Design review of a minibinder against a Micrococcales Hsp90 activator homologue

Target sequence: MSENHVARATVRIPAPAETVWDTLVDPEATWMMGARVSSTYVVGVPITFHGEWEGKPFEDHGEILEVDRPRRLHYTHYSPLSGQPDTPENYHHLTFTFEEHDGSTEVTLEQDGNGSPEEAEHATANWEQVLAALRDAVAPDAEAGSPT

Starting binder, 73 residues: MSAAERRRRIRRLLRQLLRARRLLRRARGRSSSSSAAAAAIIEEIERELYREFGLTWPAIFFYLKKLEAEERQ

Computed backbone of the complex, before any changes:
């Protein structure tokens, strides 16, 4: 288990959980800040986050651990930028939960493996931007007043 | 650290990254040592953005494109 400082970010999206889920897993979605997210979303298969920077390809990767559509998605994530060996103890665990209330969905992202409260705080800020992009992808007209 | 301070520090590193990127493009095809030096600077800044702020390549790329667009105006 990585360090116990957990980053947690939340956004409310005015759409049913199934719609939010389907937008998140859509292979054409760009809500992950322009990276392409590729997976078949079956427990045990890879998930990759890939793209190109000035002709240099980049790829982060992980494994799908839980898929409970439309309520819960759990996967692991490793980036070569960490400078750490590509071994299980150096992966973050990411858990999305989707709670629907009255036609709106509260999406919570938790990231473990942060080595300090400060690291978790930065991860939270980073994920808040990603969640805002997800909301904008699902409900573009509702983007006013984004929490960032 | 305040959100505003965090944003300022990230933008400072992104400007350095943008400059290093431009140096690499100018050095490419002319000097292998200048290209290697620019690439090393890029890598160091990318690792710092990850180490200090938890930013991976998708986020770095996204913000760098935004900064580049702003500076052309």
């Amino acid at each position: 288990m990585s360090e116990n400082h957990v980053a947690r970010a939340t956004v409310r999206i005015p759409a049913p959980a199934e719609t939010v889920w389907d937008t998140l897993v859509d292979p054409e979605a760009t809500w992950m800040m322009g990276a392409r997210v590729s997976s078949t979303y079956v427990v045990g298969v890879p998930i990759t986050f890939h793209g190109e920077w000035e002709g240099k390809p980049f790829e982060d990767h992980g494994e799908i651990l839980e898929v409970d559509r439309p309520r819960r998605l759990h996967y692991t994530h490793y980036s070569p930028l960490s400078g750490q060996p590509d071994t299980p103890e150096n992966y973050h665990h990411l858990t999305f939960t989707f709670e629907e209330h009255d036609g709106s969905t509260e999406v919570t992202l938790e990231q473990d493996g942060n080595g300090s409260p400060e690291e978790a705080e930065h991860a939270t800020a980073n994920w808040e931007q990603v969640l805002a992009a997800l909301r904008d992808a699902v409900a573009p007209d509702a983007e006013a007043g984004s929490p960032t | 650290m305040s959100a505003a301070e965090r944003r300022r520090r990230i933008r400072r590193l992104l400007r350095q990254l943008l400059r290093a990127r431009r140096l690499l493009r100018r050095a490419r095809g002319r000097s292998s040592s200048s290209s290697a030096a620019a690439a090393a600077i890029i890598e160091e800044i990318e690792r710092e953005l990850y180490r200090e702020f938890g930013l991976t390549w998708p986020a770095i790329f996204f913000y760098l494109k935004k900064l580049e667009a702003e500076e052309r105006q």

The target was an Activator of Hsp90 ATPase homologue 1/2-like C-terminal domain-containing protein from Micrococcales. At the start, binder helix 3 lay against target M33, A35, W53 and F58. Helix 2 reached target K56, L81, S82, H122 and N126, while helix 1 met target W53, E54, H122 and N126. Each step mutated the reference, meaning the best design up to that point, and was compared with it. All structures and binding effects here are model predictions, and experiments might show otherwise.

Step 1. Y50H with I60V was predicted to weaken binding greatly. In helix 2, H50 still lay against target L81 and S82, as tyrosine had, and position 60 in helix 3 only grazed target L81 with either side chain. Binder P58 lost target F58, but other contacts formed, leaving the size of the drop unexplained.

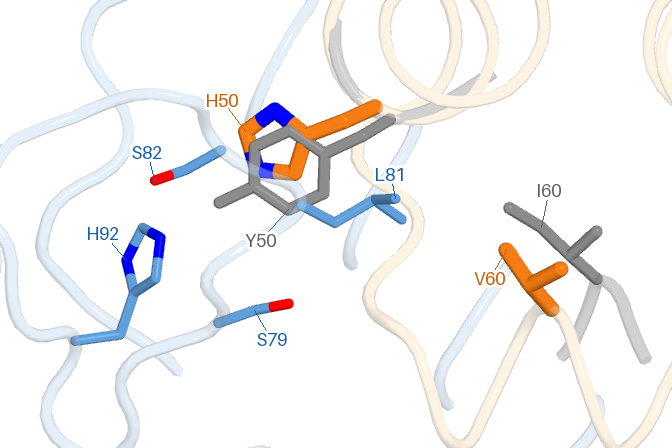
Y50H and I60V near target S79, L81, S82 and H92, with old side chains in gray, new ones in orange and target residues in blue. The close-ups each come from a single predicted structure, whose polar contacts are dashed; some don't hold up in repeat predictions, and the text doesn't count them.

Step 2. F61L with F62H was disfavored by the calculation. These helix 3 positions kept their respective partners, target W53 and M33, while binder W57 lost target P80. Smaller or more polar side chains may have covered this greasy surface less well, though neither mutation was isolated.

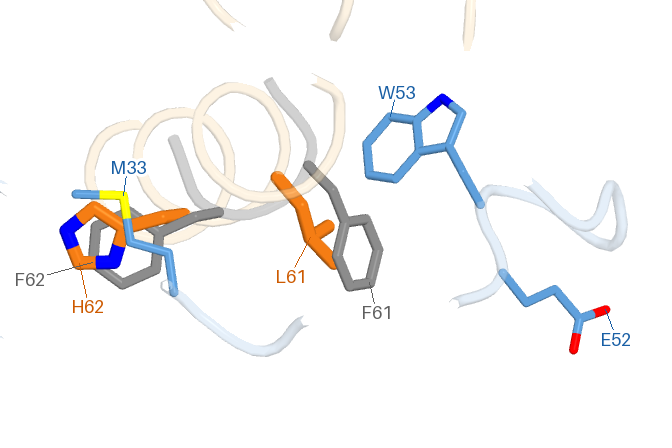
F61L and F62H beside target M33, E52 and W53.

Step 3. F61K left predicted binding about the same, and F61 stayed. Lysine packed against target W53, as the ring had, and added a hydrogen bond to the backbone of target E52. Its long aliphatic stem and polar tip may together have made up for the ring.

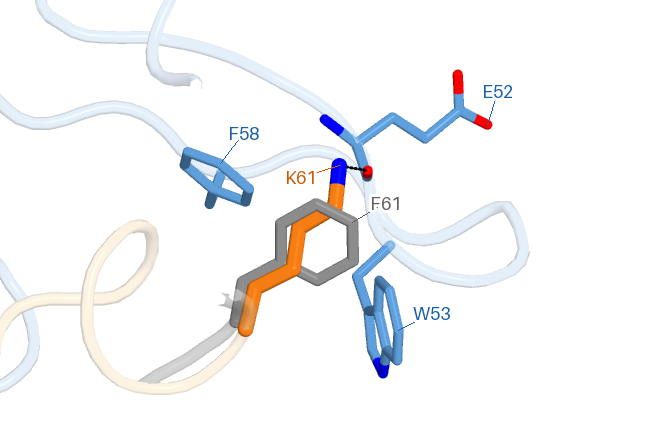
F61K with target E52, W53 and F58.

Step 4. The W57K variant was predicted to bind more weakly. Tryptophan, early in helix 3, had touched target F58, P80 and L81; lysine kept F58 and L81 but lost P80. Placing a charge among these nonpolar side chains was a plausible cost.

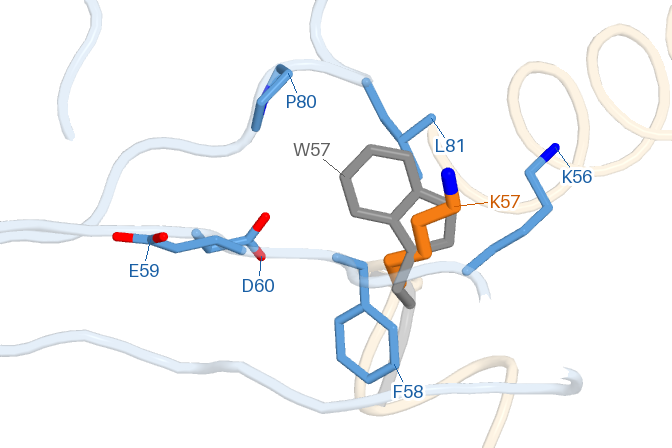
W57K among target K56, F58, E59, D60, P80 and L81.

Step 5. E52T made no appreciable difference to the calculation and was not kept. Both side chains at this helix 2 position only brushed target H122, so the glutamate's charge probably contributed little.

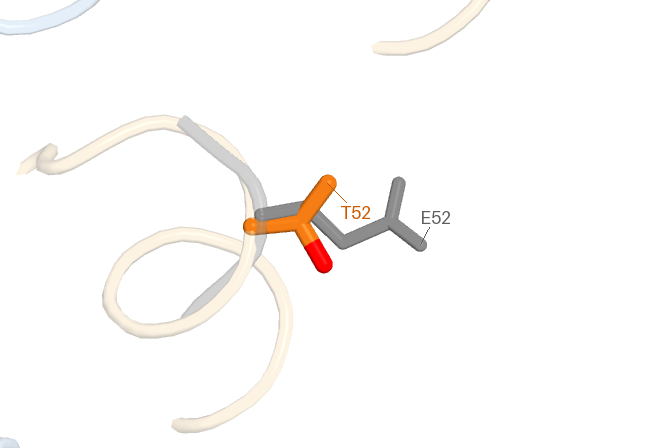
E52T, with no target residue close enough to be drawn.

Step 6. W57A, P58S and Y63F together were predicted to strengthen binding, and became the reference. A57 retained target F58 and L81 and hydrogen-bonded to target D60 through its backbone. S58 gave up proline's contact with target A35 but bonded to D60 through both backbone and side chain, which proline cannot do. Position 63 moved from target M33 to target N126 and Q129. The credit could not be divided, but the acidic D60 plausibly suited the exposed amide groups at the start of helix 3. Tryptophan was dispensable in this combination, so lost bulk alone may not explain step 4.

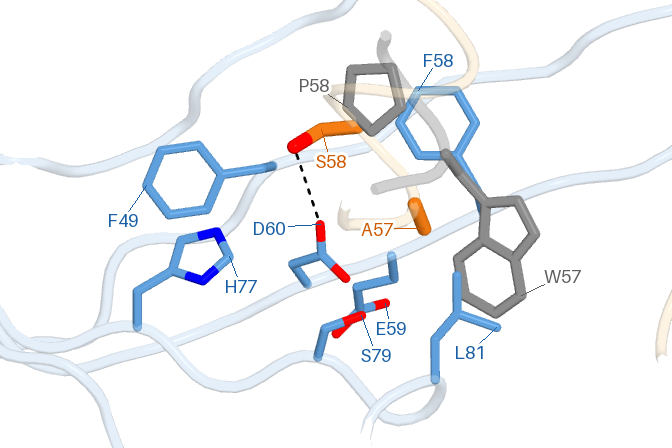
W57A and P58S near target F58, D60, H77, S79 and L81.

Step 7. R21H was favored by the calculation and carried forward. In the reference, this helix 1 arginine had touched target W53 and E54 while sitting close to the like charge of target K56. Histidine packed against W53 and K56 instead. The shorter, largely neutral side chain probably relieved the repulsion.

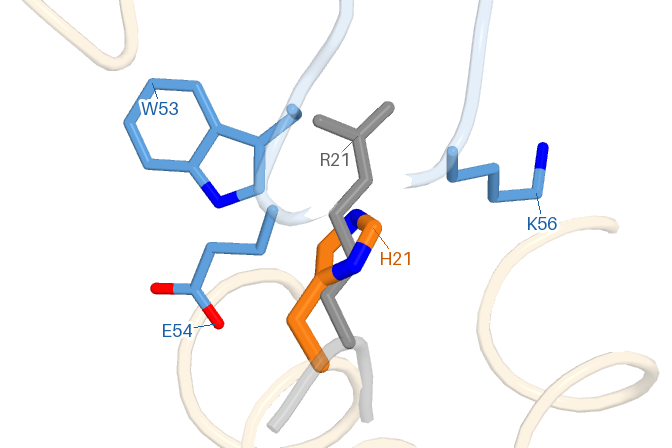
R21H beside target W53, E54 and K56.

Step 8. With E46A and Y50W, the design was predicted to bind much more weakly. In helix 2, alanine kept the contact with target L81 but lost glutamate's salt bridge to target K56. W50 met target L81 and S82, as tyrosine had. The missing charge pair, a poor fit of the larger ring, or both could have been responsible.

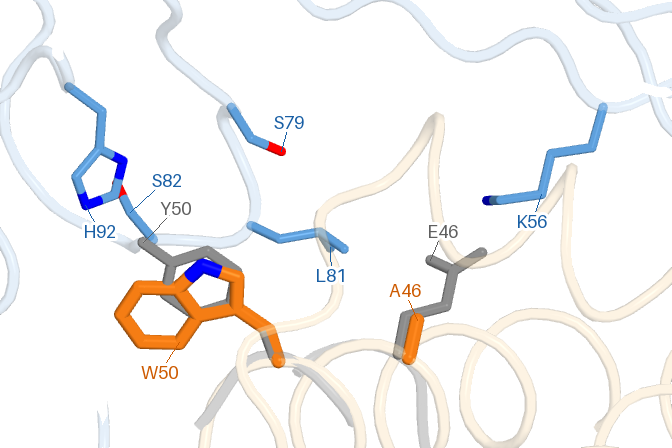
E46A and Y50W near target K56, S79, L81, S82 and H92.

Step 9. F63T was strongly disfavored by the calculation. Phenylalanine had rested on target Q129, whereas threonine hydrogen-bonded to target N126. Meanwhile binder R6 lost hydrogen bonds to target N126 and the H122 backbone, and the backbone of binder E52 lost its bond to H122. The small polar residue appeared to unsettle more than it added.

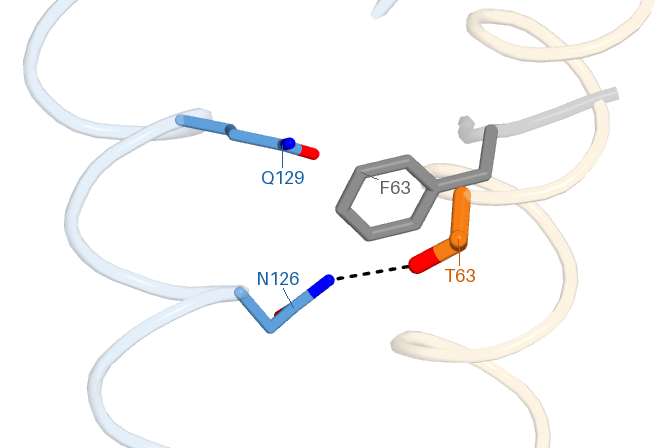
F63T next to target N126 and Q129.

Step 10. Y50H paired with F61H was predicted to weaken binding. H50 again kept target L81 and S82. F61 had by now nestled among target G34, A35, E52, W53 and F58; histidine lost G34 and E52 but hydrogen-bonded to the target M33 backbone. Binder T56 also lost its hydrogen bond to target D60. Y50H was shared with step 1, which made it suspect without isolating it.

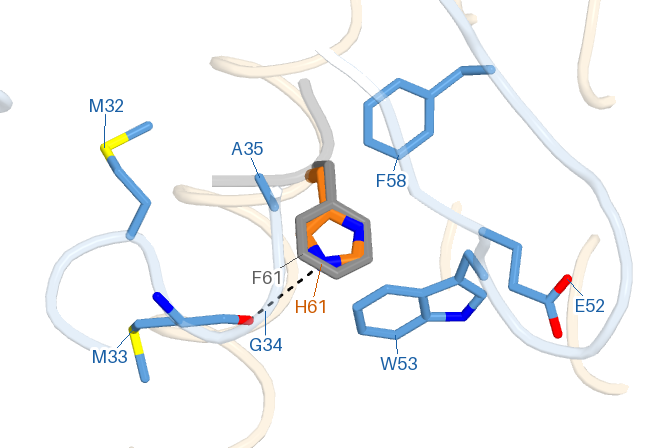
F61H among target M32, M33, G34, A35, E52, W53 and F58.

Step 11. R25Y with F63L was about neutral for predicted binding, and the reference stood. Position 25 in helix 1 made only glancing contact with target E54 before and after. Leucine reached target Q129 less well than phenylalanine, yet there was no drop like that with threonine, suggesting that a reasonably large nonpolar side chain could serve here.

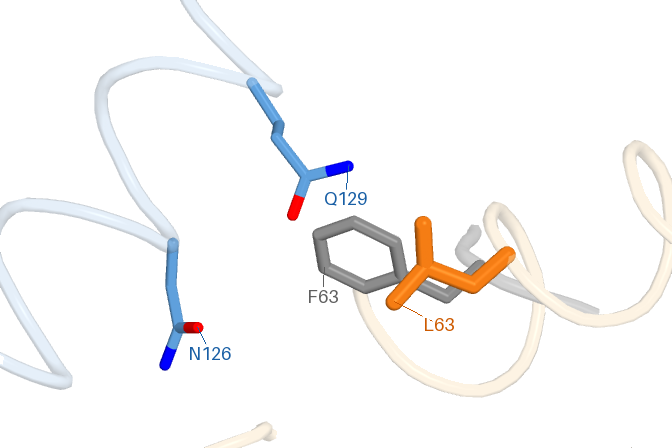
F63L next to target N126 and Q129.

Step 12. The variant carrying A39S and A59Q was predicted to bind more tightly and became the reference. Neither alanine had a steady target contact. S39 in helix 2 just reached target K56, while Q59 in helix 3 packed against target V130. Binder E43 also gained a salt bridge to K56, and binder R47 met target L81. Glutamine's longer reach may have filled unused space, though its share of the gain was not separated.

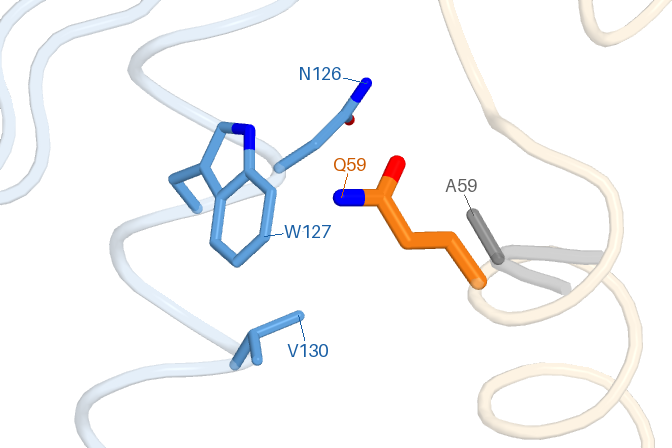
A59Q near target N126, W127 and V130.

Step 13. L55M with T56S left predicted binding essentially unchanged and was not adopted. In the loop before helix 3, methionine lay against target N126 as leucine had. Serine only skimmed target D60 and H77, where threonine had packed against H77. New contacts from binder F62 and F63 may have offset that loosening.

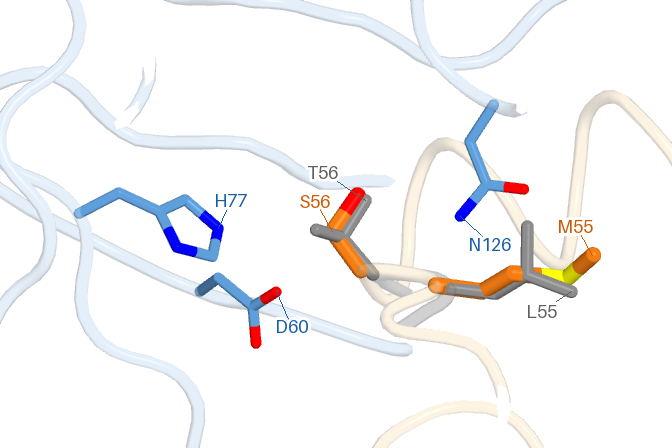
L55M and T56S with target D60, H77 and N126.

Step 14. H21K, F53S and K65F together were predicted to weaken binding sharply. K21 kept target W53 but lost its contact with target K56, and restored a positive charge where step 7 had removed one. S53 in helix 2 retained the backbone hydrogen bond to target N126 but lost the ring's packing on target H122, and binder R6 lost hydrogen bonds to the same residues. F65 in helix 3 met target M33 and W53, as lysine had. The changes at 21 and 53 seemed the likelier causes.

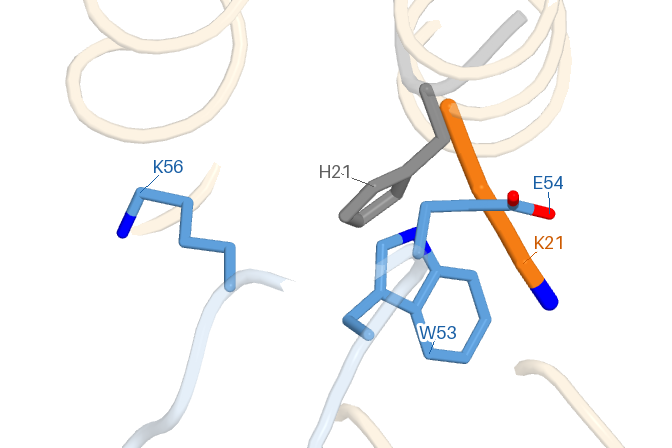
H21K beside target W53, E54 and K56.

Step 15. The calculation disfavored the combination of F53Y, L55F and L64I. Y53 kept target H122 and N126, F55 kept target N126, and I64 in helix 3 kept target W53. Elsewhere, binder R47 lost target L81 while binder E46 regained its salt bridge to target K56. These contacts offered no clear explanation.

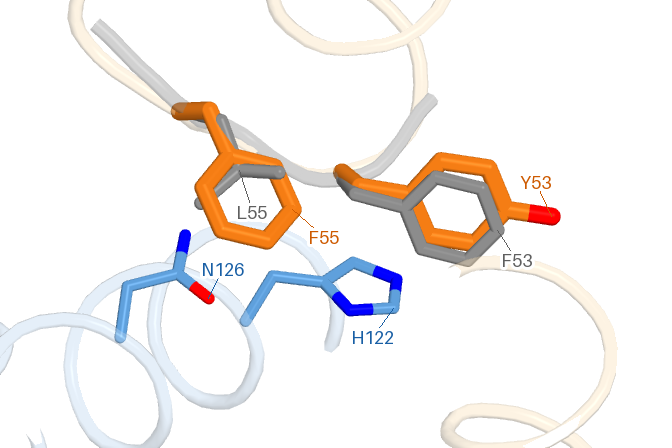
F53Y and L55F against target H122 and N126.

Step 16. L55I had little effect on predicted binding and was not kept. Isoleucine touched target N126 more lightly than leucine, and binder A57 lost its backbone hydrogen bond to target D60. As in step 13, this loop position seemed to tolerate another aliphatic side chain.

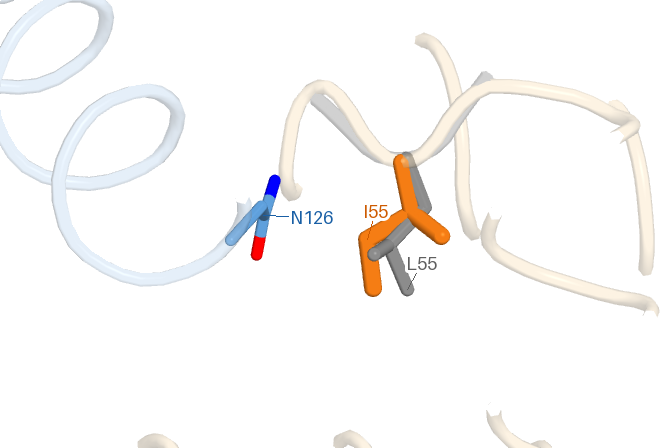
L55I beside target N126.

The best design overall came from step 12 and carried R21H, A39S, W57A, P58S, A59Q and Y63F. It was predicted to bind much more tightly than the starting design, with a confidently modelled interface.

Final binder: MSAAERRRRIRRLLRQLLRAHRLLRRARGRSSSSSAAASAIIEEIERELYREFGLTASQIFFFLKKLEAEERQ

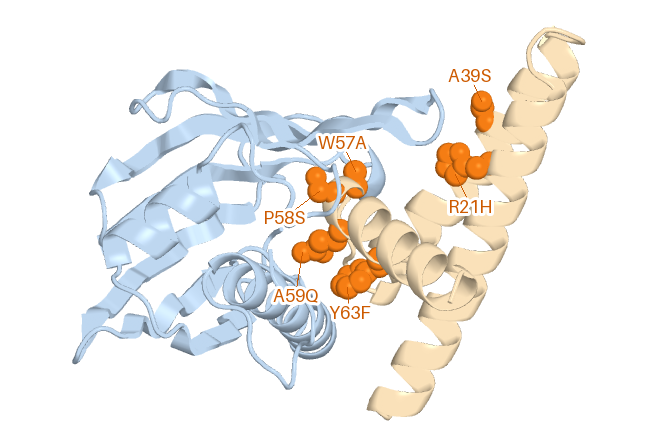
The whole final complex, with the target in pale blue, the binder in pale orange and side chains that differ from the start as orange spheres.

The predictions favored a broad nonpolar face on helix 3, with binder F61, F62 and L64 covering target M32, M33, W53 and F58, although lysine was tolerated at 61. Small residues at 57 and 58 were favored as part of a combination, with the backbone of 57 bonding to target D60. Against the target helix bearing H122, N126, Q129 and V130, the favored design offered hydrogen bonds from R6, a ring at 53, an aliphatic residue at 55, glutamine at 59 and a sizeable nonpolar residue at 63. Around target K56, it placed histidine at 21 and acidic residues at 43 and 46, and it kept Y50 against target L81 and S82.

The clearest things to avoid, by the calculation, were arginine at binder position 21, lysine at 57 and threonine at 63. Replacing Y50, F53 or F62, or removing the charge at 46, was also disfavored, but only in combination with other mutations. An extra hydrogen bond did not reliably improve predicted binding when it came at the expense of packing.